The target is a bacterial Clan AA aspartic protease, or possibly one domain of it, with this sequence: MGLIYADLELFNSDDLALQRRGYLQSDQVRHITIKALVDSGAYMLAINEDIATQLDLPKLDEQLAEMADGRRIKLDIVGPVDVRFANRATTVRAMVLPGNTEPLLGVIPLEDMDVVINPRQQTLVVNPQTPYIPKKPLK

The starting design is an 89-residue minibinder: ELKIKSIVLNIKSKTKMVTYDDGKSETGEAEDIKLEYDKKKKTVKVTLSDGSKVEIKINKNAKPTSKGNIKAARVREYTSGIRVLIILK

The predicted pose of the binder on its target:
């Protein structure tokens, strides 16, 4: 099984809220298109410092993370971020990875958007059983 | 033709991420941009290749200090270093 990437549109959710209320035009909404690694071992959307800076996302919290070498570092939690993939969308918080680390698309946004891996093509696709409306389990 | 909407600068690595009106981005070296960081004053000066300038304080928004193509700027401090956001007109 190879690495699977997804093209995502990320939006500053506060800008979208202001746009809906008539305070911003659509071209004023800060957004970026990124390529993220689909990572079912990750929980959150993880972005890097450049992306967080471009979107001008507010810091909401901090989280301790354990690096591969066992070292613990504090990572910023930013957001909210609107994530769009194909006809799906979700609003989440994001962890800010240091440097220019590749972004990760974790389980929380994956499940909320009801997207699955096509094992034959090794691509992320909208759940083919529910192509128009996401199915969200109530647990 | 797509215009450059913004530039994110990494002071430590001297690289830039350029983002266009459609949200697409590309990264490269920031050789064409002059960056001056005053650690004591917590200020960054940026001069773009077209002569546009801004001076800004850490975690502040700023207007350009001279005539130029800069609409707004912001400096963000992270654990790994400092990033500068430049928004163009």
């Amino acid at each position: 099984m190879g690495l699977i990437y997804a093209d995502l549109e990320l939006f500053n959710s506060d800008d979208l809220a202001l746009q809906r209320r008539g305070y911003l035009q659509s071209d004023q909404v800060r957004h970026i298109t990124i390529k993220a690694l689909v990572d079912s071992g990750a929980y959150m959307l993880a972005i890097n410092e450049d992306i967080a800076t471009q979107l001008d996302l507010p810091k909401l919290d901090e989280q301790l993370a354990e690096m591969a070498d066992g070292r613990r570092i504090k990572l910023d939690i930013v957001g909210p971020v609107d994530v769009r993939f194909a006809n799906r969308a979700t609003t989440v918080r994001a962890m800010v990875l240091p440097g220019n680390t590749e972004p990760l698309l974790g389980v929380i946004p994956l499940e909320d958007m009801d997207v699955v891996i096509n094992p034959r093509q090794q691509t992320l696709v909208v759940n083919p059983q529910t192509p128009y409306i996401p199915k969200k389990p109530l647990k | 033709e797509l215009k450059i909407k913004s530039i994110v600068l990494n002071i430590k690595s001297k690289t830039k991420m350029v983002t266009y009106d459609d949200g697409k981005s590309e990264t490269g070296e920031a050789e064409d941009i002059k960056l001056e960081y005053d650690k004591k004053k917590k200020t960054v000066k940026v001069t773009l290749s077209d002569g546009s300038k801004v001076e800004i304080k850490i975690n502040k928004n700023a207007k350009p200090t001279s005539k130029g193509n800069i609409k707004a700027a912001r400096v963000r401090e992270y654990t790994s270093g400092i990033r500068v956001l430049i928004i163009l007109k």

The site centers on a short target helix, E49 to Q54. On one side lies the strand H31 to T33, on the other V96 and G99, and just past the helix is a loop carrying D56 and L57. The binder lays side chains from several strands across this surface, mixing nonpolar packing with hydrogen bonds and salt bridges. Every structure and every binding outcome here is a computational prediction, with nothing measured. Each variant is made from, and compared with, the best design so far, which I call the parent sequence.

We begin with V8R+D21L. The binder's V8 rests on D50, T53 and Q54 of the target helix, while its D21 only grazes the target's H31. After these mutations, the binder is predicted to hold on far more loosely than the parent sequence does. No reliable pose emerges. Arginine may be too long for the space valine fills, but the loss of a loop aspartate could also contribute.

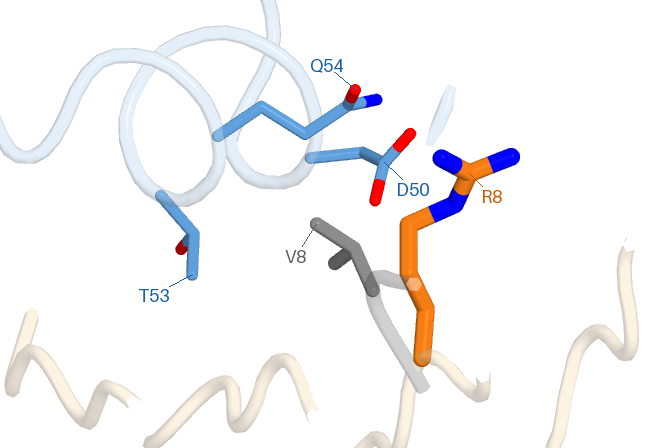
V8R beside target D50, T53 and Q54, with the old side chain in gray, the new one in orange and the target's residues in blue. Throughout, dashed lines are the polar contacts of just the one model drawn; a bond that most other predictions lack is treated as absent in the text.

R74E+R76D reverses the charge of two binder arginines. Both form salt bridges with the target's D56, and R76 also hydrogen-bonds to the backbone of L57. For this variant, computed binding deteriorates sharply. It has no dependable placement, plausibly because the new carboxylates would repel D56 and cannot donate a hydrogen bond to the target backbone.

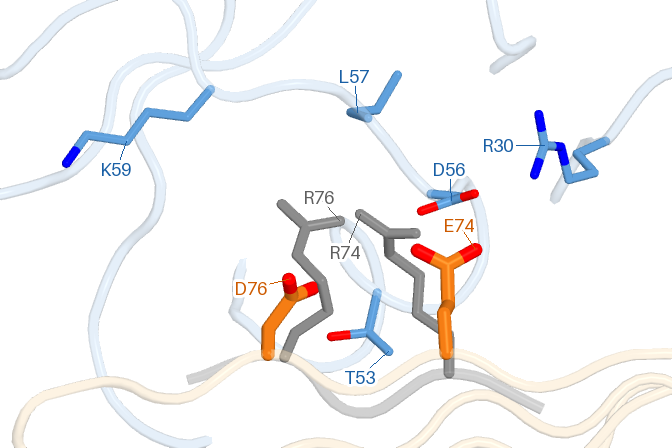
R74E+R76D laid onto the earlier pose, with target R30, T53, D56, L57 and K59.

T65I changes a threonine on the binder's seventh strand that has no consistent contact with the target. The variant's predicted affinity is about the same as that of the parent sequence. Isoleucine stays clear of the target too, and one beta-branched residue usually substitutes well for another in a strand. We keep the parent sequence.

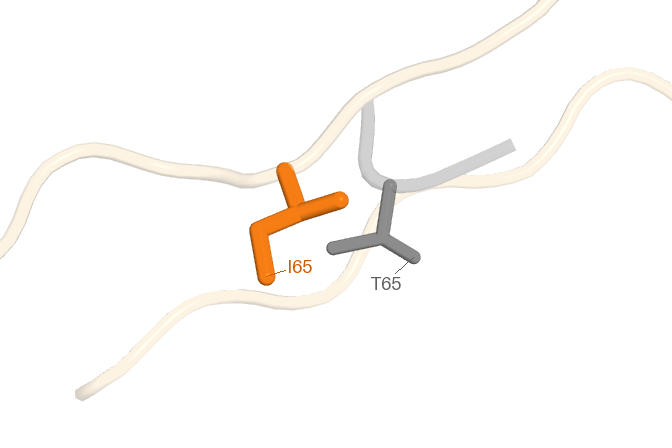
T65I, with no target residue near enough to draw.

V8L+Y78H alters the binder's valine on the target helix together with Y78, which lies against the target's E49 and V96 and hydrogen-bonds to T53. The modelled grip is much looser than that of the parent sequence. The complex cannot be placed with confidence. Leucine branches differently from valine, and histidine is smaller and more polar than tyrosine, so either could spoil the fit.

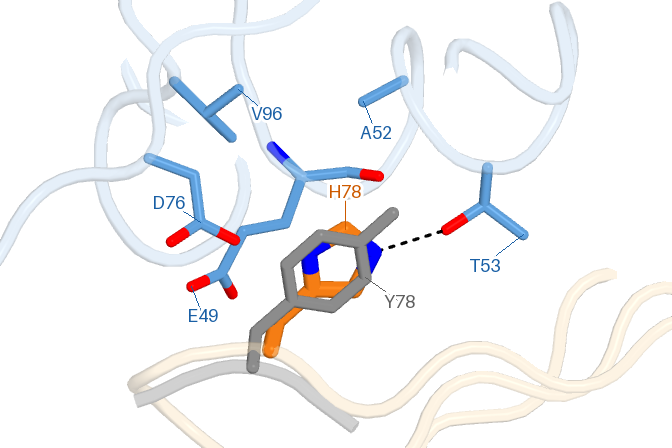
Y78H with target E49, A52, T53, D76 and V96.

M17L replaces a binder methionine that nestles against the target's I32, D50 and Q54. Predicted binding deteriorates. Leucine touches only D50, and the pose shifts. The binder's R74 now reaches the backbone of T53 and Q54 and its Y78 meets A52, but K5 and S6 lose their hydrogen bonds to the target's D27 and Q54, and V8 leaves T53. Methionine's long, flexible chain probably spans a gap that the shorter, branched leucine cannot.

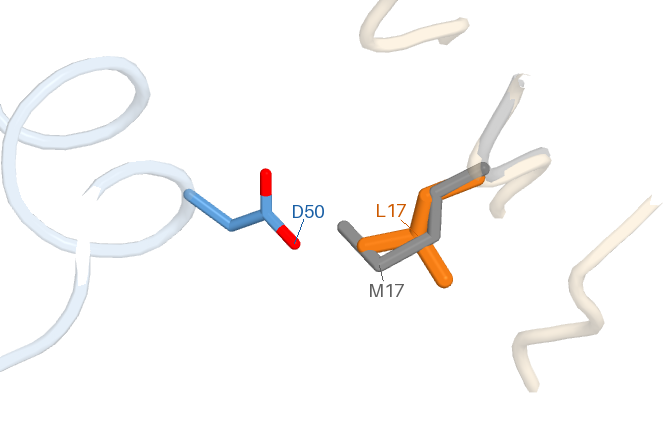
M17L and target D50, with the old binder laid onto the new pose.

R76F puts an aromatic ring in place of the binder arginine that engages the target's D56 and the L57 backbone. The expected affinity is far lower than that of the parent sequence. No convincing pose remains. Phenylalanine has neither a charge nor a side-chain hydrogen-bond donor, and this polar spot probably needs at least one of them.

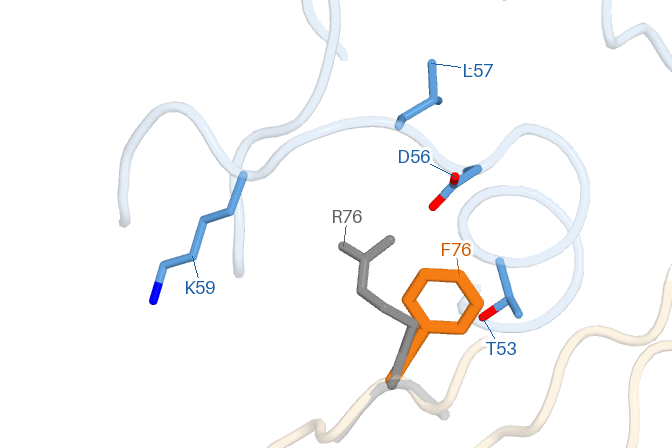
R76F laid onto the earlier pose, with target T53, D56, L57 and K59.

M17H returns to the binder methionine on the target's I32, D50 and Q54. With this mutation, the binder is predicted to hold on more loosely than the parent sequence does. Histidine only brushes D50 and Q54, and the binder slides much as it does with leucine, gaining contacts through R74 and Y78 while losing them at K5, S6 and V8. Two quite different replacements both let go of I32, which suggests that reaching it helps set the pose.

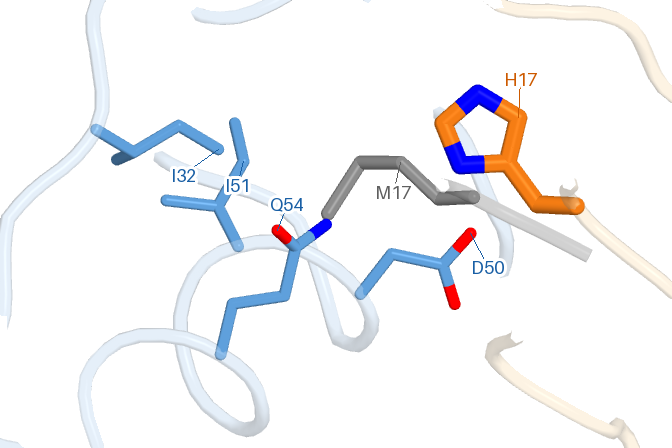
M17H with target I32, D50, I51 and Q54.

G23Y adds a large side chain where the binder's third strand makes a backbone-to-backbone hydrogen bond with the target's T33. Computed binding deteriorates. That bond disappears, the tyrosine finds no lasting partner, and the pose again tips toward the binder's R74 and Y78 at the expense of K5, S6 and V8. The ring may be too bulky here, or tyrosine may not suit the backbone shape that glycine adopts.

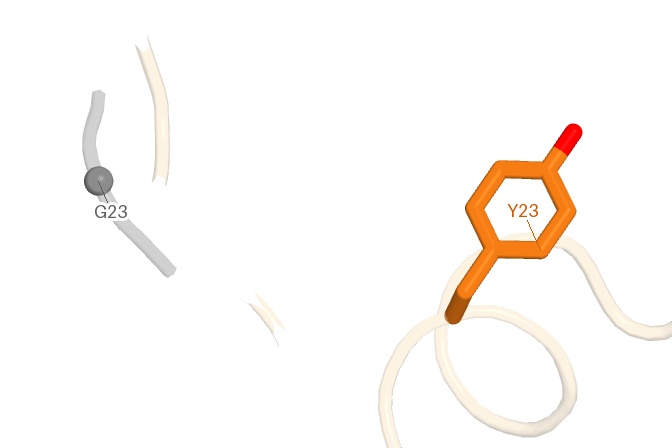
G23Y with the old binder laid onto the new pose and no target residue near enough to draw.

R83I changes a binder arginine that lies along the target's E49 and T53 and forms salt bridges with E49 and D50. The predicted affinity is lower than that of the parent sequence. The pose becomes uncertain. Isoleucine can offer nonpolar packing, but it presumably leaves the acidic start of the helix without a countercharge.

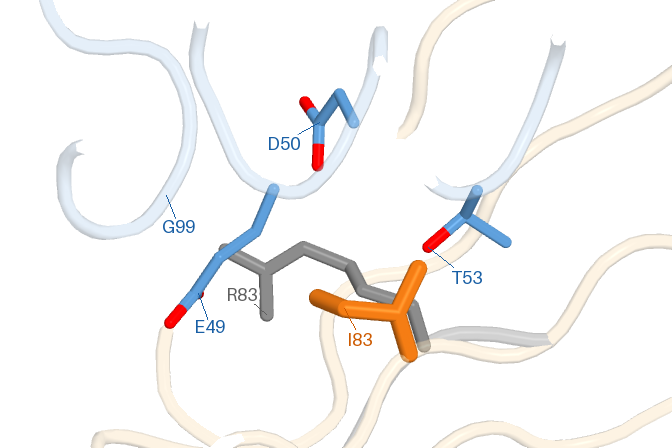
R83I with target E49, D50, T53 and G99.

Y78I mutates, this time on its own, the binder tyrosine that touches the target's E49, T53 and V96. The binder is expected to hold on far more loosely than the parent sequence does. It finds no trustworthy pose. Hydrophobicity alone seems insufficient here, since isoleucine lacks the ring's reach and flat face, as well as its hydroxyl.

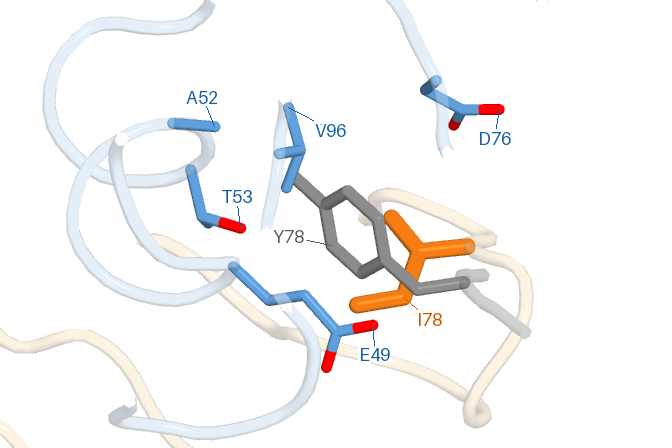
Y78I with target E49, A52, T53, D76 and V96.

M17H+Y78N changes both the binder methionine beside the target's I32 and the tyrosine beside V96. Modelled binding deteriorates severely. There is no reliable complex to inspect. M17H alone does less damage and keeps a pose, so the small, polar asparagine probably adds to the loss by removing the ring on which that shifted pose leans.

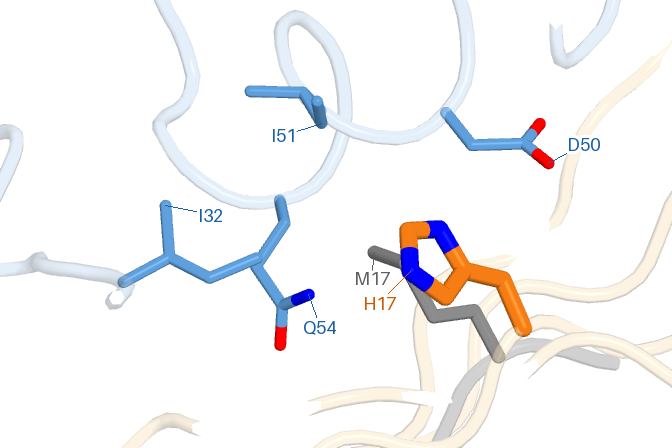
M17H with target I32, D50, I51 and Q54.

K24E+R74Q removes two positive charges from the binder. K24 only skims the target's T33, whereas R74 pairs with D56. The variant's computed affinity is far below that of the parent sequence. Again the placement is unreliable. Losing the charge opposite D56 is a natural suspect, although K24E also makes the binder more negative near an acidic site, and the two effects cannot be separated.

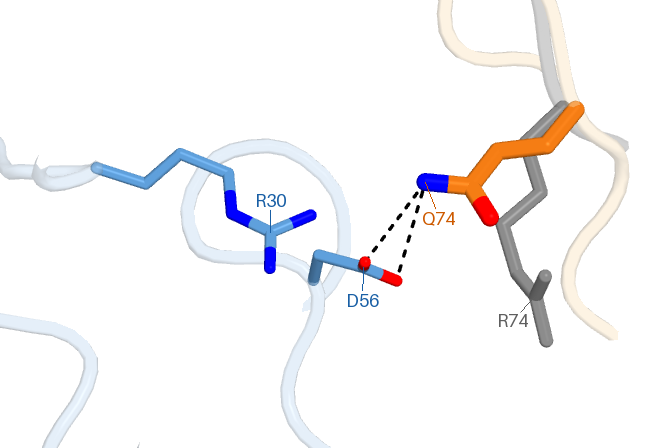
R74Q with target R30 and D56.

G23N+T79E changes the binder glycine that pairs with the T33 backbone, along with a loop threonine lightly touching the target's E49 and K74. After these mutations, the binder is predicted to hold on more tightly than the parent sequence does. N23 keeps the backbone bond, adds a hydrogen bond to H31 and fits against H31 and I32, while E79 only grazes the target's K74. The binder's Y78 gains hydrogen bonds to the helix backbone, though K5 loses the target's D27, T19 leaves Q54, and R76 gives up its salt bridge with D56. The contacts point toward asparagine as the useful change, but neither mutation is tested alone. This variant becomes the parent sequence.

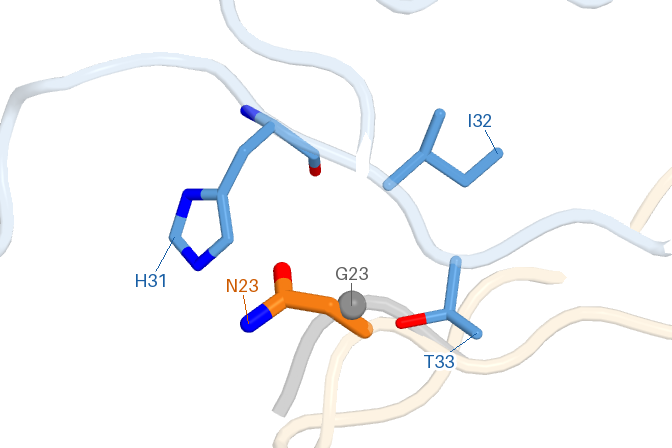
G23N with target H31, I32 and T33.

N23T replaces that new binder asparagine, with its contacts to the target's H31, I32 and T33. Predicted binding deteriorates greatly. No well-defined pose survives, so being small and polar is apparently not enough. Glycine and asparagine both accept backbone angles that are awkward for tyrosine and especially for beta-branched threonine, which could explain all the results at this position just after a loop.

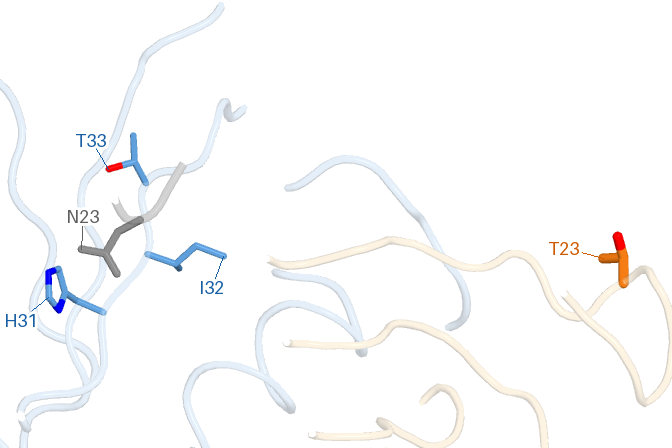
N23T laid onto the earlier pose, with target H31, I32 and T33.

R76I revisits the binder's R76, which in this parent sequence hydrogen-bonds to the target's L57 backbone without bridging to D56. The expected affinity is much lower than that of the parent sequence. Isoleucine settles against T53 and the binder's T19 regains Q54, but the L57 bond is gone, as is the one from Y78 to the T53 backbone. Taken with R76F, this suggests that nonpolar contact cannot replace arginine's long reach to a backbone carbonyl.

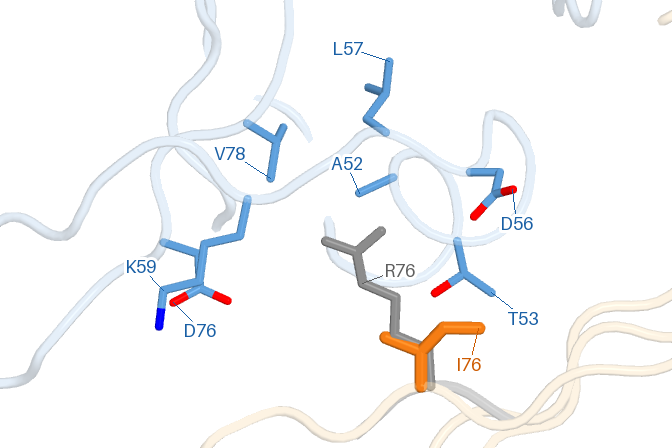
R76I with target A52, T53, D56, L57, K59, D76 and V78.

Y78F removes just the hydroxyl from the binder tyrosine, which now lies on the target's E49 and hydrogen-bonds to T53 and to the backbone of E49 and T53. The modelled hold is tighter than that of the parent sequence. Phenylalanine gives up those bonds and sits against E49 and V96. The ring therefore seems to be what matters, consistent with the isoleucine, histidine and asparagine variants. The hydroxyl's bonds may not repay the cost of stripping away its water. Y78F is carried forward.

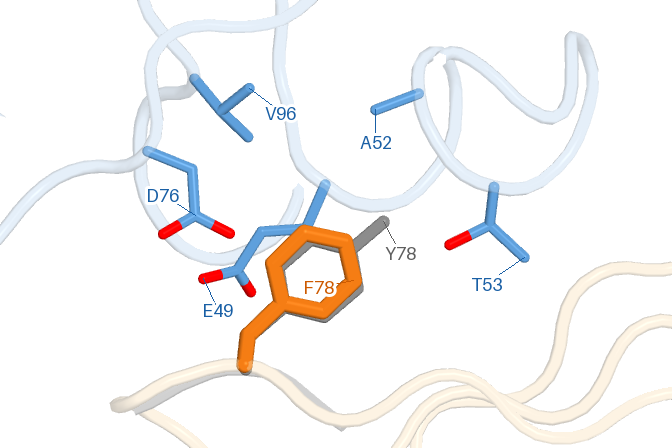
Y78F with target E49, A52, T53, D76 and V96.

R74K+I86V makes two conservative changes in the binder. R74 by now rests against the target's D56 without a salt bridge and lies near the like-charged R30, while I86 has no regular target contact. Computed binding improves. K74 forms a salt bridge with D56, though it is still close to R30, and V86 stays off the interface. Lysine may place its charge better, but an effect of valine on the binder's own fold cannot be excluded. Both mutations join the parent sequence.

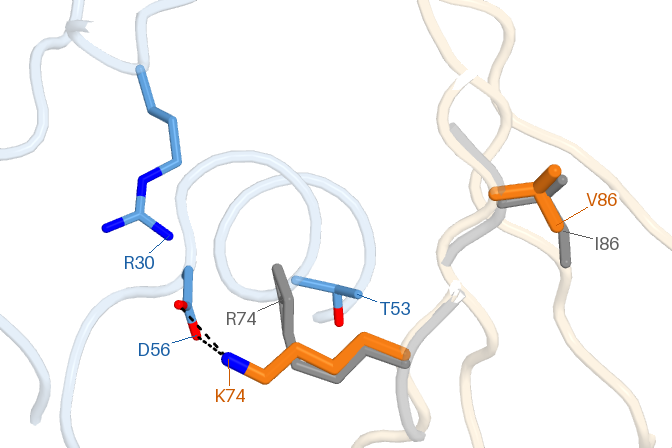
R74K+I86V with target R30, T53 and D56.

N10D adds a negative charge at a position on the binder's first strand that makes no persistent contact with the target. The predicted affinity is about the same as that of the parent sequence. The aspartate makes no such contact either. Elsewhere the binder's R83 picks up the target's G99, while M17 loses I51 and R76 loses T53, adjustments that seem to cancel. The mutation is not kept.

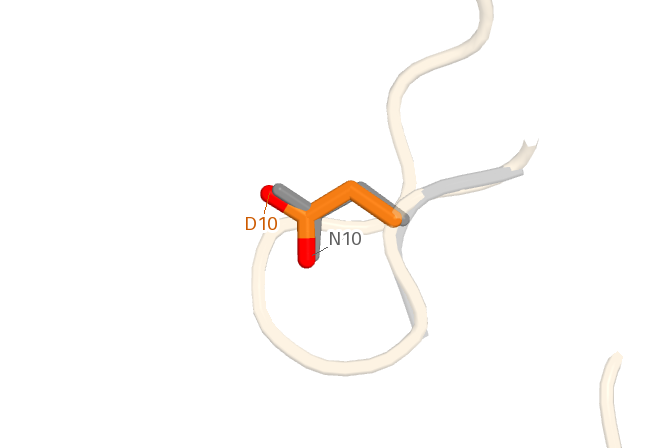
N10D, with no target residue near enough to draw.

D22N+T43I changes a loop aspartate and a fifth-strand threonine in the binder, neither in steady touch with the target. The binder is expected to hold on about as tightly as the parent sequence does. Both new residues also stay off the target, which probably explains the indifference, and the parent sequence stands.

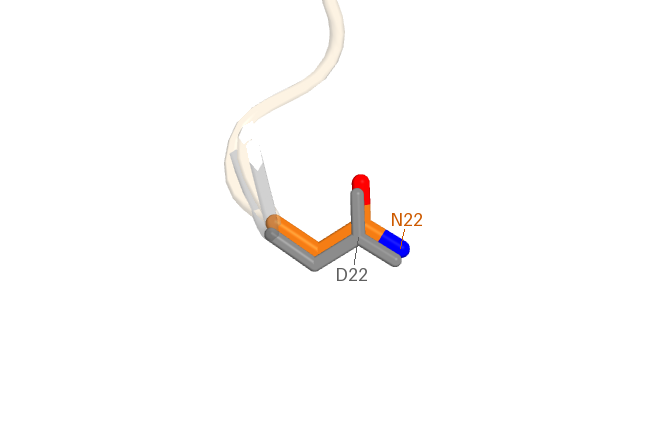
D22N, with no target residue near enough to draw.

The best design overall carries G23N+R74K+Y78F+T79E+I86V. Its interface is modelled with confidence, and it is predicted to bind far better than the starting design. Its sequence is: ELKIKSIVLNIKSKTKMVTYDDNKSETGEAEDIKLEYDKKKKTVKVTLSDGSKVEIKINKNAKPTSKGNIKAAKVREFESGIRVLVILK

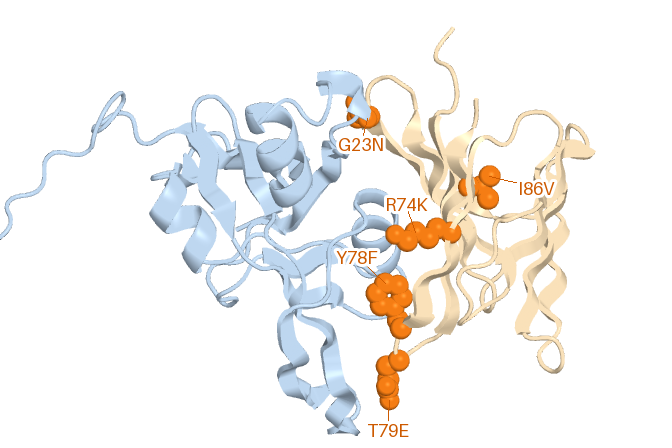
The whole final complex, with the target in pale blue, the binder in pale orange and the side chains that differ from the start as orange spheres.

For this target, the predictions favor a binder that covers the helix with close-fitting side chains and secures both flanks. Position 78 does best with a plain aromatic ring, phenylalanine against the target's E49, A52 and V96. Position 17 favors methionine, long and flexible enough to reach I32 as well as the helix. The binder's V8 sits on D50, T53 and Q54 and seems worth keeping, although its replacements come only in pairs of mutations. Nearby, the binder's S6 and T19 meet Q54 and its S80 hydrogen-bonds to E49, all untested. At position 23, asparagine preserves the backbone pairing with the target's T33 while also engaging H31.

The predictions also favor positive side chains around the helix: arginine at 83 for the target's E49 and D50, arginine at 76 for the L57 backbone, and a basic residue at 74 for D56, lysine in the best design. They argue against acidic or neutral replacements at these positions, most directly against nonpolar ones at 76 and 83. They also disfavor losing the ring at 78, leucine or histidine at 17, and tyrosine or threonine at 23. The changes tried away from the interface, at 10, 22, 43 and 65, make little difference to predicted binding.